# Side-chain changes in a minibinder designed against toxin HicA

## Sequences and site

Target, toxin HicA from Eubacteriales (possibly a single domain of the protein): MTKKEKLIERIKTAKVVDFEDVDLLLKQLGFSRRVEGSHHTYVNAPYVIVIAVHGKQLKRVYLKNVQDLLSRWGINPFCRMIRRM

Starting minibinder, 63 residues: SLREELATLKEMLKNLQRALRQTKAQEGMDEVFEEDRKFTIKEFSMMIAQVSQRIAELERALN

Predicted starting complex, target first:
């Protein structure tokens, strides 16, 4: 299992996660990031997510939003390429 | 291709609309969260407008 796949699985099942781990994962999944104040807007069309960061750990509401996105994301690298086409 | 871009943007619009509805429903948190929530609503609303405009442009180009 790749480092990316391990990070995905860890974040999908976590009750608490550091923002840095989510930022790393979203970058590895090809998201672009725009920052304005505490707000981080990540885009990889057709996917979009906004995270407000006020400390090391993500507030549960943002973690839940990330987990919802990951449940819709094709996390199998081979299947993800096919689905995008 | 323009048709692939159009399809992707239509899905993105659906995702933005869902995210906006979810963000509006997340009331009752603390004051810092409420400021974040208001800002997030503004962000999604702006992105919806931008994506909708691009969709309209693509539909005209593909007419």
């Amino acid at each position: 299992m790749t480092k990316k796949e391990k990070l995905i699985e860890r974040i999908k099942t976590a009750k608490v996660v550091d923002f840095e781990d989510v930022d790393l994962l979203l970058k590895q999944l090809g998201f672009s990031r725009r920052v304005e104040g505490s707000h981080h807007t990540y885009v990889n069309a057709p996917y979009v997510i906004v995270i407000a960061v006020h400390g090391k750990q993500l507030k549960r509401v943002y973690l839940k939003n990330v987990q919802d996105l990951l449940s819709r994301w094709g996390i199998n690298p081979f299947c993800r390429m096919i689905r995008r086409m | 291709s323009l048709r692939e871009e159009l399809a992707t943007l239509k899905e993105m619009l659906k995702n933005l609309q869902r995210a906006l509805r979810q963000t509006k429903a997340q009331e009752g948190m603390d004051e810092v969260f409420e400021e974040d929530r208001k800002f997030t609503i503004k962000e999604f609303s702006m992105m919806i407008a931008q994506v909708s405009q691009r969709i309209a442009e693509l539909e005209r180009a593909l007419n």

The binder comprised two helices joined by a loop. Helix 1 lay against target Ala45, Pro46 and Val48, and the loop approached target His54, Lys59 and Val61. Helix 2 crossed the target's strands, where nonpolar Val50 and Ala52 accompanied polar or charged Arg34, Glu36, His39 and Thr41.

All structures and outcomes were computed rather than measured, and real binding may differ. Every change was made in the binder, and each mutant was built from and compared with the running best.

## The helices and their connecting loop

Predicted binding was improved over the starting design by p.Thr8Ile with p.Lys42Arg. In helix 1, isoleucine kept threonine's contact with target Ala45 and Pro46, offering a greasier surface that probably suited them. In helix 2, arginine formed a salt bridge to target Glu36, where lysine had lacked a stable partner. Either change could have helped, and both were carried forward.

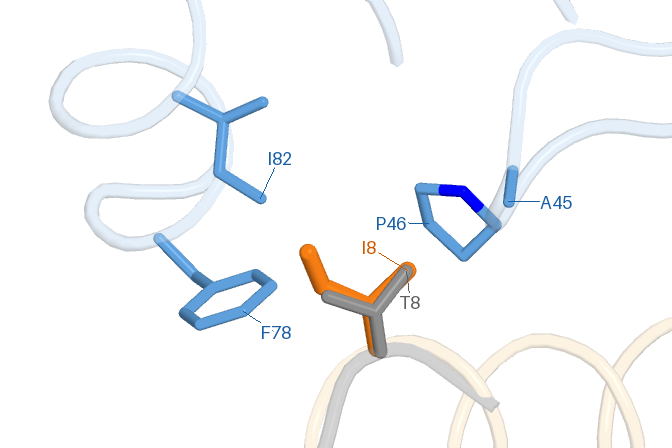
The p.Thr8Ile change, with the old side chain in gray, the new one in orange, and target Ala45, Pro46, Phe78 and Ile82 in blue. In every panel, a dashed line is a polar contact in that particular model; some don't hold up in repeat predictions, and the text doesn't count them.

Together, p.Met29Asp, p.Phe33Leu and p.Phe39Leu were expected to enhance affinity. Binder loop position 33 exchanged a glancing contact with target Val61 for packing against target His54, a possible source of the gain. Binder position 39 kept target His39 but lost target Glu36, while position 29 had no lasting contact in either form. This mutant became the running best.

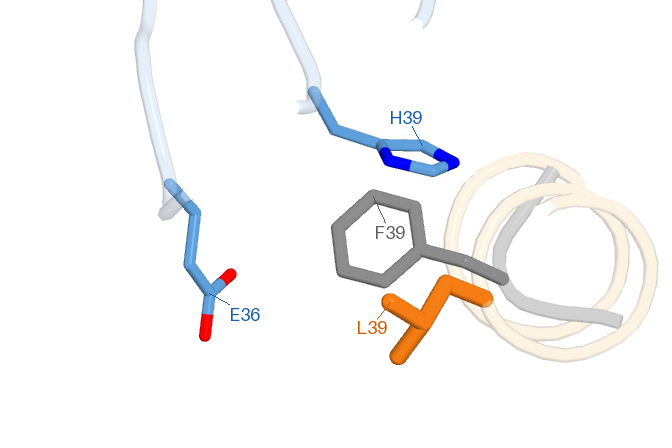
The p.Phe39Leu change beside target Glu36 and His39.

With p.Asp30Pro, p.Leu39Phe and p.Ala56Asp, predicted binding was stronger, and all three were retained. The restored binder Phe39 lay against target Glu36, His39 and Val50, whereas leucine had reached only His39, suggesting that the broad ring covered the strands better. Binder positions 30 and 56 made no persistent contact before or after, although proline may have stiffened the loop.

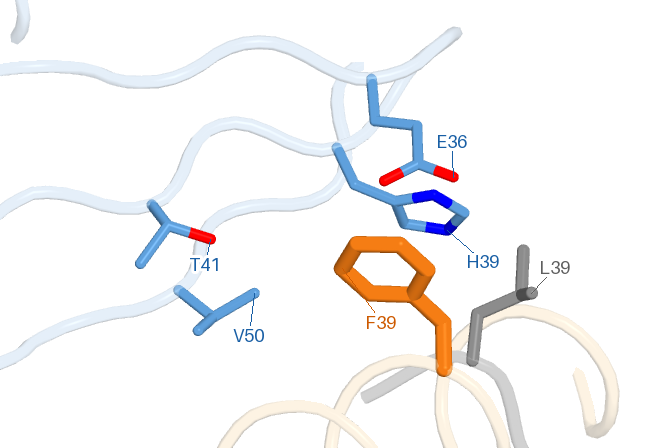
The p.Leu39Phe change with target Glu36, His39, Thr41 and Val50.

The combination of p.Glu11Asp, p.Glu31Asp and p.Phe44Pro left predicted binding essentially unchanged and was not kept. Binder Asp11 still touched target Pro46, and position 31 traded its salt bridge with target Arg60 for a backbone hydrogen bond to target Lys59. Binder Pro44 lost most of phenylalanine's packing on target Val48 and Val50. New interactions, including a salt bridge from binder Arg18 to target Asp68, may have compensated.

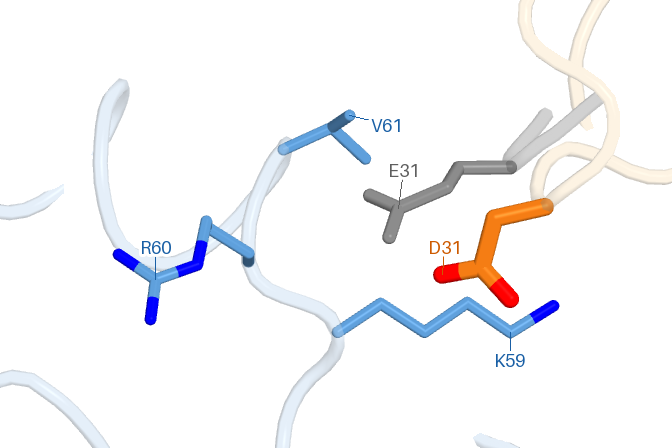
The p.Glu31Asp change near target Lys59, Arg60 and Val61.

## Helix 1 and the margins of the interface

The mutant carrying p.Glu4Ile and p.Met12Val had weaker predicted binding and was discarded. Binder position 4 gave up only a marginal contact with target Met81. At position 12, valine kept target Ala45 and Pro46 but fell short of Val48, and binder Ile8 lost its own contact with that alanine and proline. Methionine's length may therefore have helped seat helix 1.

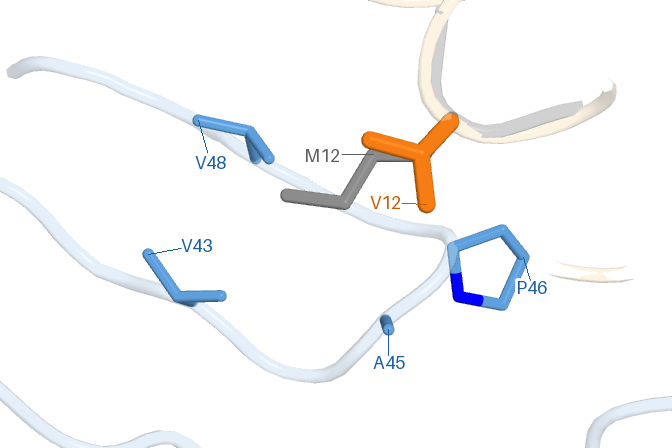
The p.Met12Val change facing target Val43, Ala45, Pro46 and Val48.

After p.Leu13Met, p.Lys24Gln and p.Asn63Gln, predicted binding was about the same. None of these binder positions engaged the target steadily with either side chain, which probably accounted for the indifference, although binder Glu43 stopped packing against target Thr41. The running best stood.

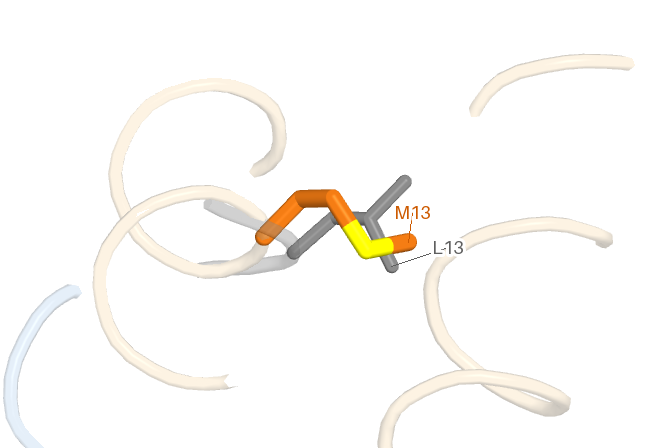
The p.Leu13Met change, with no target residue near enough to draw.

Introducing p.Glu4Asp and p.Glu11Arg made no clear difference to predicted binding, and neither was adopted. Binder Asp4 lost the faint contact with target Met81. Binder Arg11 rested on target Pro46 as glutamate had, implying that this contact relied on the side chain's carbon stem more than its charge.

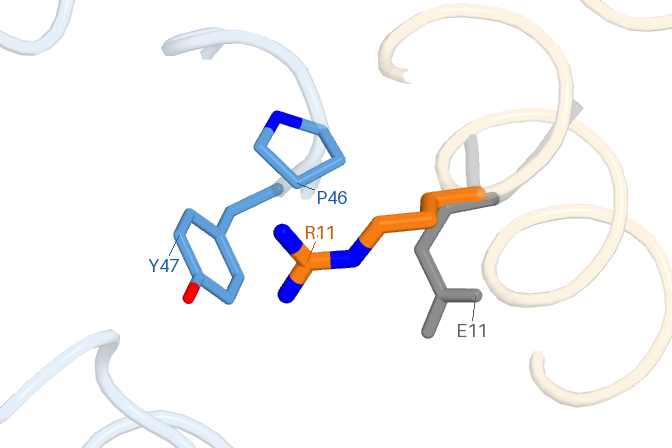
The p.Glu11Arg change beside target Pro46 and Tyr47.

For p.Glu31Ile with p.Met46Glu, predicted binding was effectively unchanged. Binder Ile31 could not keep the salt bridge to target Arg60, but packed against target Lys59 and Val61 and made a backbone hydrogen bond with that lysine, apparently an even exchange. Binder position 46 lost only a slight touch on target Arg34. Both changes were dropped.

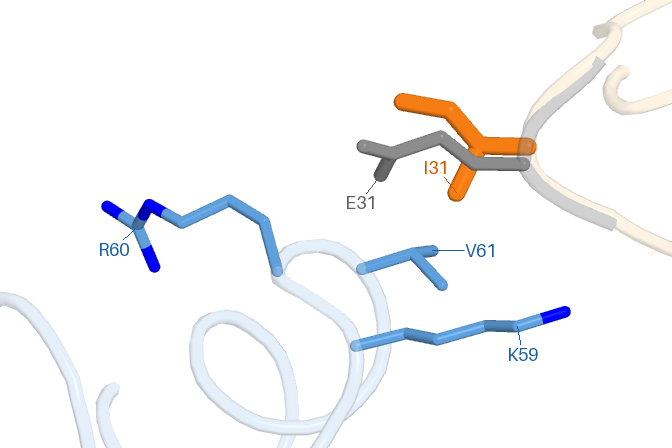
The p.Glu31Ile change with target Lys59, Arg60 and Val61.

The pair p.Glu4Trp and p.Asn15Ile was expected to leave affinity much as it was. Binder Trp4 spread over target Phe78 and Met81, where glutamate had merely grazed the methionine. Binder Ile15 replaced a hydrogen bond to the backbone of target Pro46 with packing on Pro46 and Tyr47. Added nonpolar contact may have balanced the lost bond, and the running best remained in place.

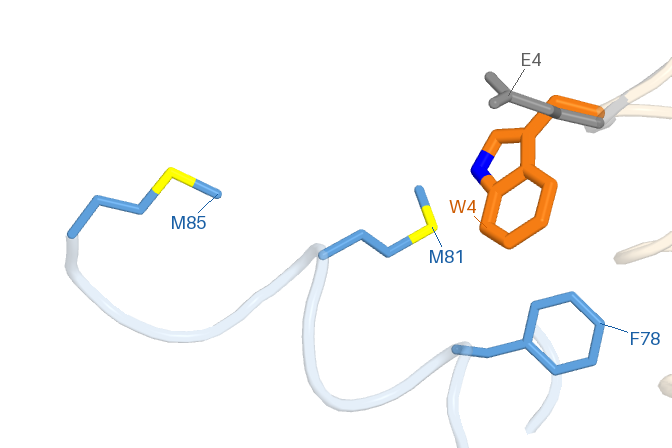
The p.Glu4Trp change near target Phe78, Met81 and Met85.

## Around target His39 and His54

On introduction of p.Val32Asp, p.Leu33Ala and p.Asp36Gln, predicted binding was greatly reduced. Binder Asp36 had hydrogen-bonded to target His39 and His54; in a shifted pose, the longer, neutral glutamine bonded to the backbone of target Glu36 instead. Binder position 32 left target Val61 for His39, and binder Ala33 no longer reached target His54. The rejected changes seemed jointly to have dismantled the arrangement around the histidines.

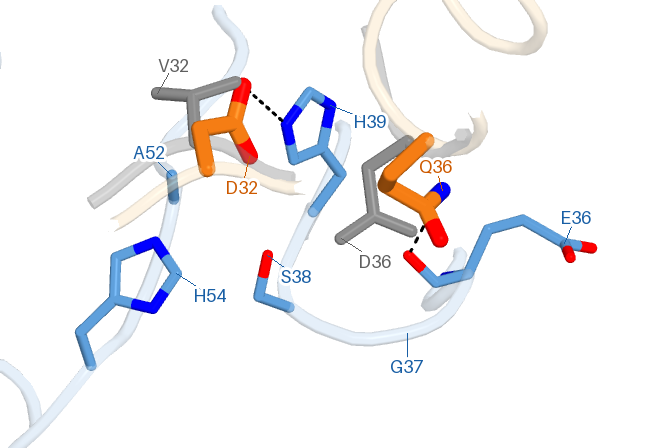
The p.Asp36Gln and p.Val32Asp changes, with the old binder overlaid on the new pose, near target Glu36, His39, Ala52 and His54.

A mutant combining p.Asn15Gly, p.Asp36Ala and p.Ser45Glu showed far weaker predicted binding and was set aside. It could not be placed reliably on the target, so its contacts were unknown. Binder Ser45 had lacked a regular partner, making the likelier causes the removal of the hydrogen-bonding side chains of binder Asn15 and Asp36, or glycine's tendency to loosen a helix.

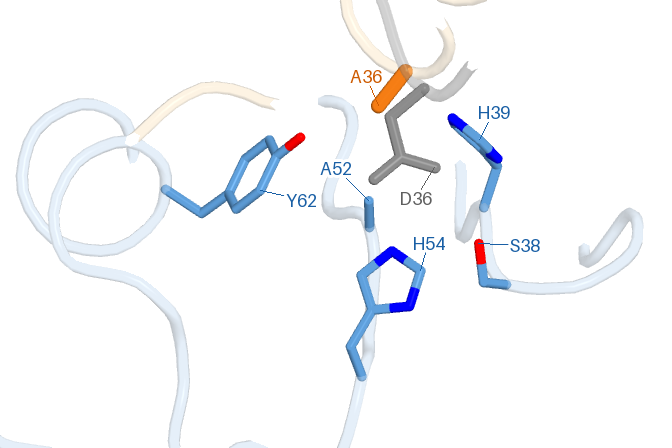
The p.Asp36Ala change with target Ser38, His39, Ala52, His54 and Tyr62.

With p.Ala7Tyr, p.Phe39Asn and p.Thr40Phe, predicted binding held roughly level, and the changes were not retained. Binder Asn39 kept only target His39, but position 40, previously confined to target Val50, now also covered His39, Ile51, Ala52 and Tyr62. The new ring may have made up for the one removed next door. Binder position 7 stayed out of steady contact.

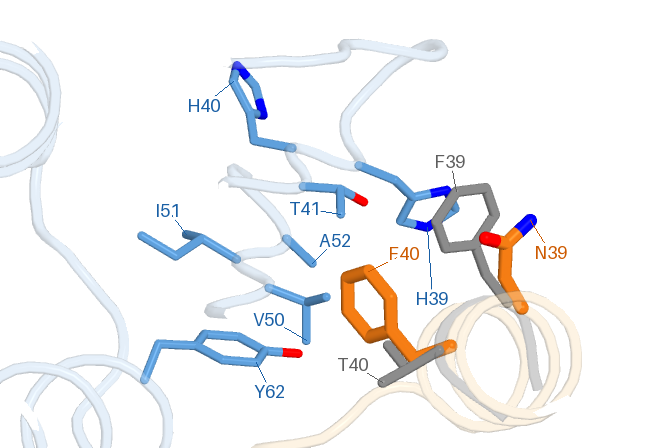
The p.Thr40Phe and p.Phe39Asn changes among target His39, Val50, Ile51, Ala52 and Tyr62.

## Along both helices and the loop

The changes p.Ile8Val and p.Arg18Ala gave similar predicted binding to the running best, which was kept. By this stage binder Ile8 touched target Phe78 and Ile82 as well as Ala45 and Pro46; the shorter valine held only the latter pair. Binder Ala18 removed a positive charge near target Arg72. Reduced repulsion may have offset reduced packing, or neither mattered much.

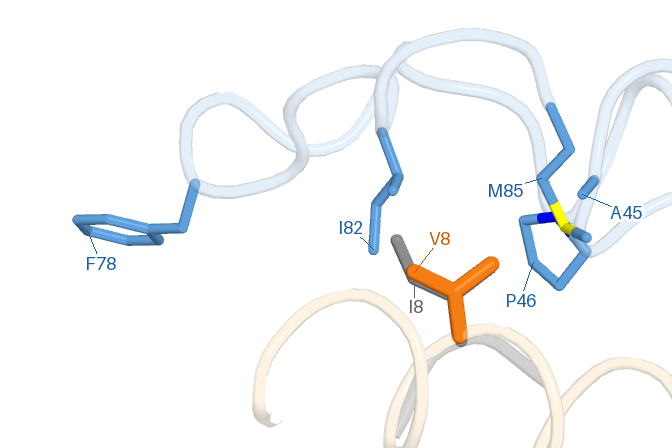
The p.Ile8Val change beside target Ala45, Pro46, Phe78, Ile82 and Met85.

Combining p.Ile8Phe with p.Gln26Glu was expected to reduce affinity sharply. Binder Phe8 retained target Ala45 and Pro46 but met Cys79 in place of Phe78 and Ile82, suggesting that the ring fitted this patch poorly. Binder Glu26 settled against target Val61, which glutamine had only brushed, and a charge beside that nonpolar residue may also have been costly. Neither change was kept.

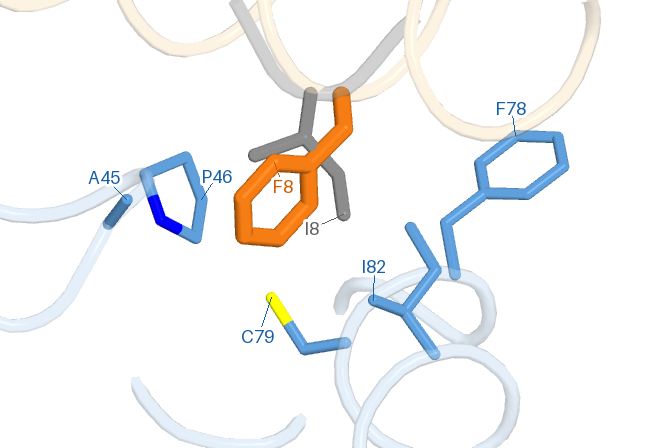
The p.Ile8Phe change with target Ala45, Pro46, Phe78, Cys79 and Ile82.

After p.Ala25Glu and p.Asn63Gln, predicted binding was practically unchanged. These binder positions, late in helix 1 and at the chain's end, had no sustained target contact before or after, so polar side chains were presumably easy to accommodate. The mutant was not carried forward.

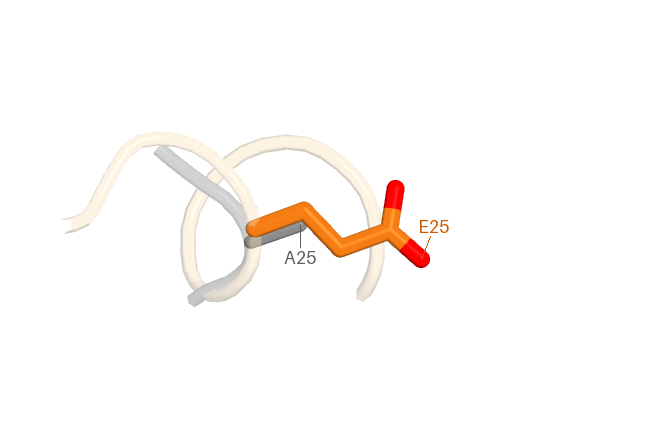
The p.Ala25Glu change, with no target residue within drawing distance.

For the mutant with p.Ile8Arg, p.Pro30Asp and p.Leu33Asp, predicted binding was much weaker. Binder Arg8 only skimmed target Ala45 and Pro46 and lost Phe78 and Ile82, its charge probably ill suited to this nonpolar patch. Binder Asp33 exchanged packing on target His54 for a salt bridge to Lys59, while position 30 still lacked a steady partner. Helix 2 also lost some packing, and the mutant was rejected.

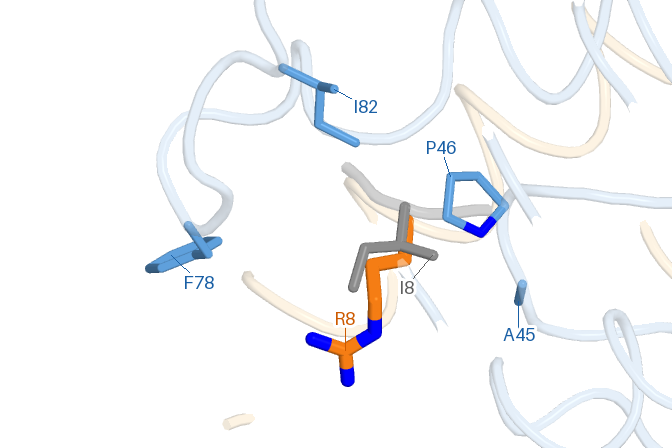
The p.Ile8Arg change beside target Ala45, Pro46, Phe78 and Ile82.

When p.Glu11Asn, p.Glu31Leu and p.Phe39Leu were combined, predicted binding was severely reduced, and none was adopted. The replaced side chains had supplied contact with target Pro46, a salt bridge to Arg60, and cover for Glu36, His39 and Val50, respectively. No dependable placement emerged, so contacts could not explain the drop. Leucine at binder position 39 had appeared in an earlier improved mutant, which argued against blaming it alone.

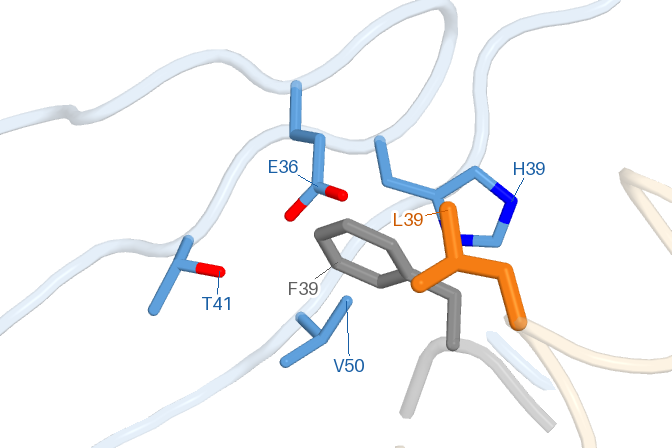
The p.Phe39Leu change near target Glu36, His39, Thr41 and Val50.

The set of p.Ile8Met, p.Asp36Glu and p.Phe39Arg was expected to reduce affinity greatly and was discarded. Binder Met8 lost only target Ile82. The longer acid at binder position 36 bonded to target Ser38 and His54, giving up the His39 bond and aspartate's packing. Binder Arg39 hydrogen-bonded to target His39 and the Glu36 backbone but left Val50. The new polar bonds apparently could not replace the close fit.

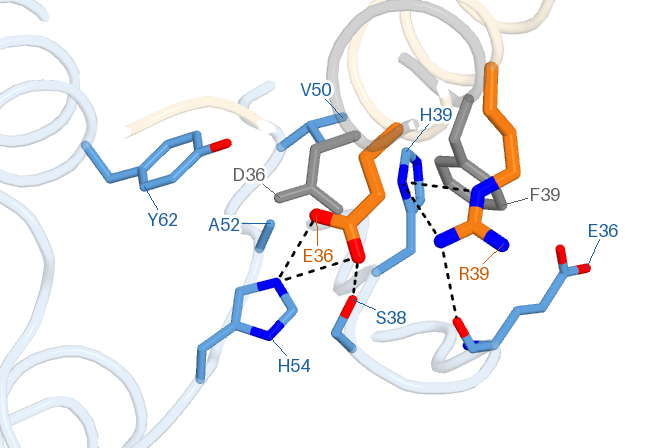
The p.Asp36Glu and p.Phe39Arg changes among target Glu36, Ser38, His39, Val50, Ala52 and His54.

## The interface as a whole

The overall best was the third mutant, carrying p.Thr8Ile, p.Met29Asp, p.Asp30Pro, p.Phe33Leu, p.Lys42Arg and p.Ala56Asp. Its predicted binding was far stronger than the starting design's, and its interface was confidently modelled, although binder Arg42 no longer showed its salt bridge.

Final minibinder: SLREELAILKEMLKNLQRALRQTKAQEGDPEVLEEDRKFTIREFSMMIAQVSQRIDELERALN

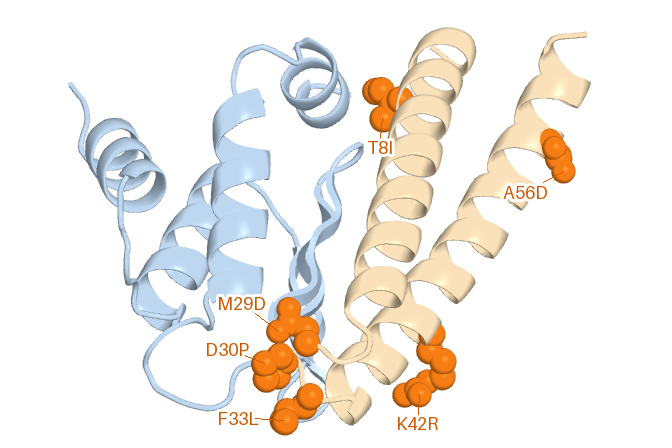
The final complex, with the target in pale blue, the binder in pale orange, and side chains that differ from the start as orange spheres.

Because changes always came in groups, preferences at single positions remained inferences. On binder helix 1, the predictions favored a branched aliphatic side chain at position 8 against target Ala45, Pro46, Phe78 and Ile82, and a long nonpolar one at 12 reaching target Val48. In the loop, they favored leucine at 33 against target His54. On helix 2, they favored a short acid at 36 bridging target His39 and His54, and an aromatic ring at 39 or 40 over target His39 and Val50. Binder Leu16, Glu43 and Met47 also contacted the target but were never varied.

The predictions disfavored mutants with arginine or phenylalanine at binder position 8, valine at 12, or alanine or aspartate at 33, and every mutant that replaced binder Asp36.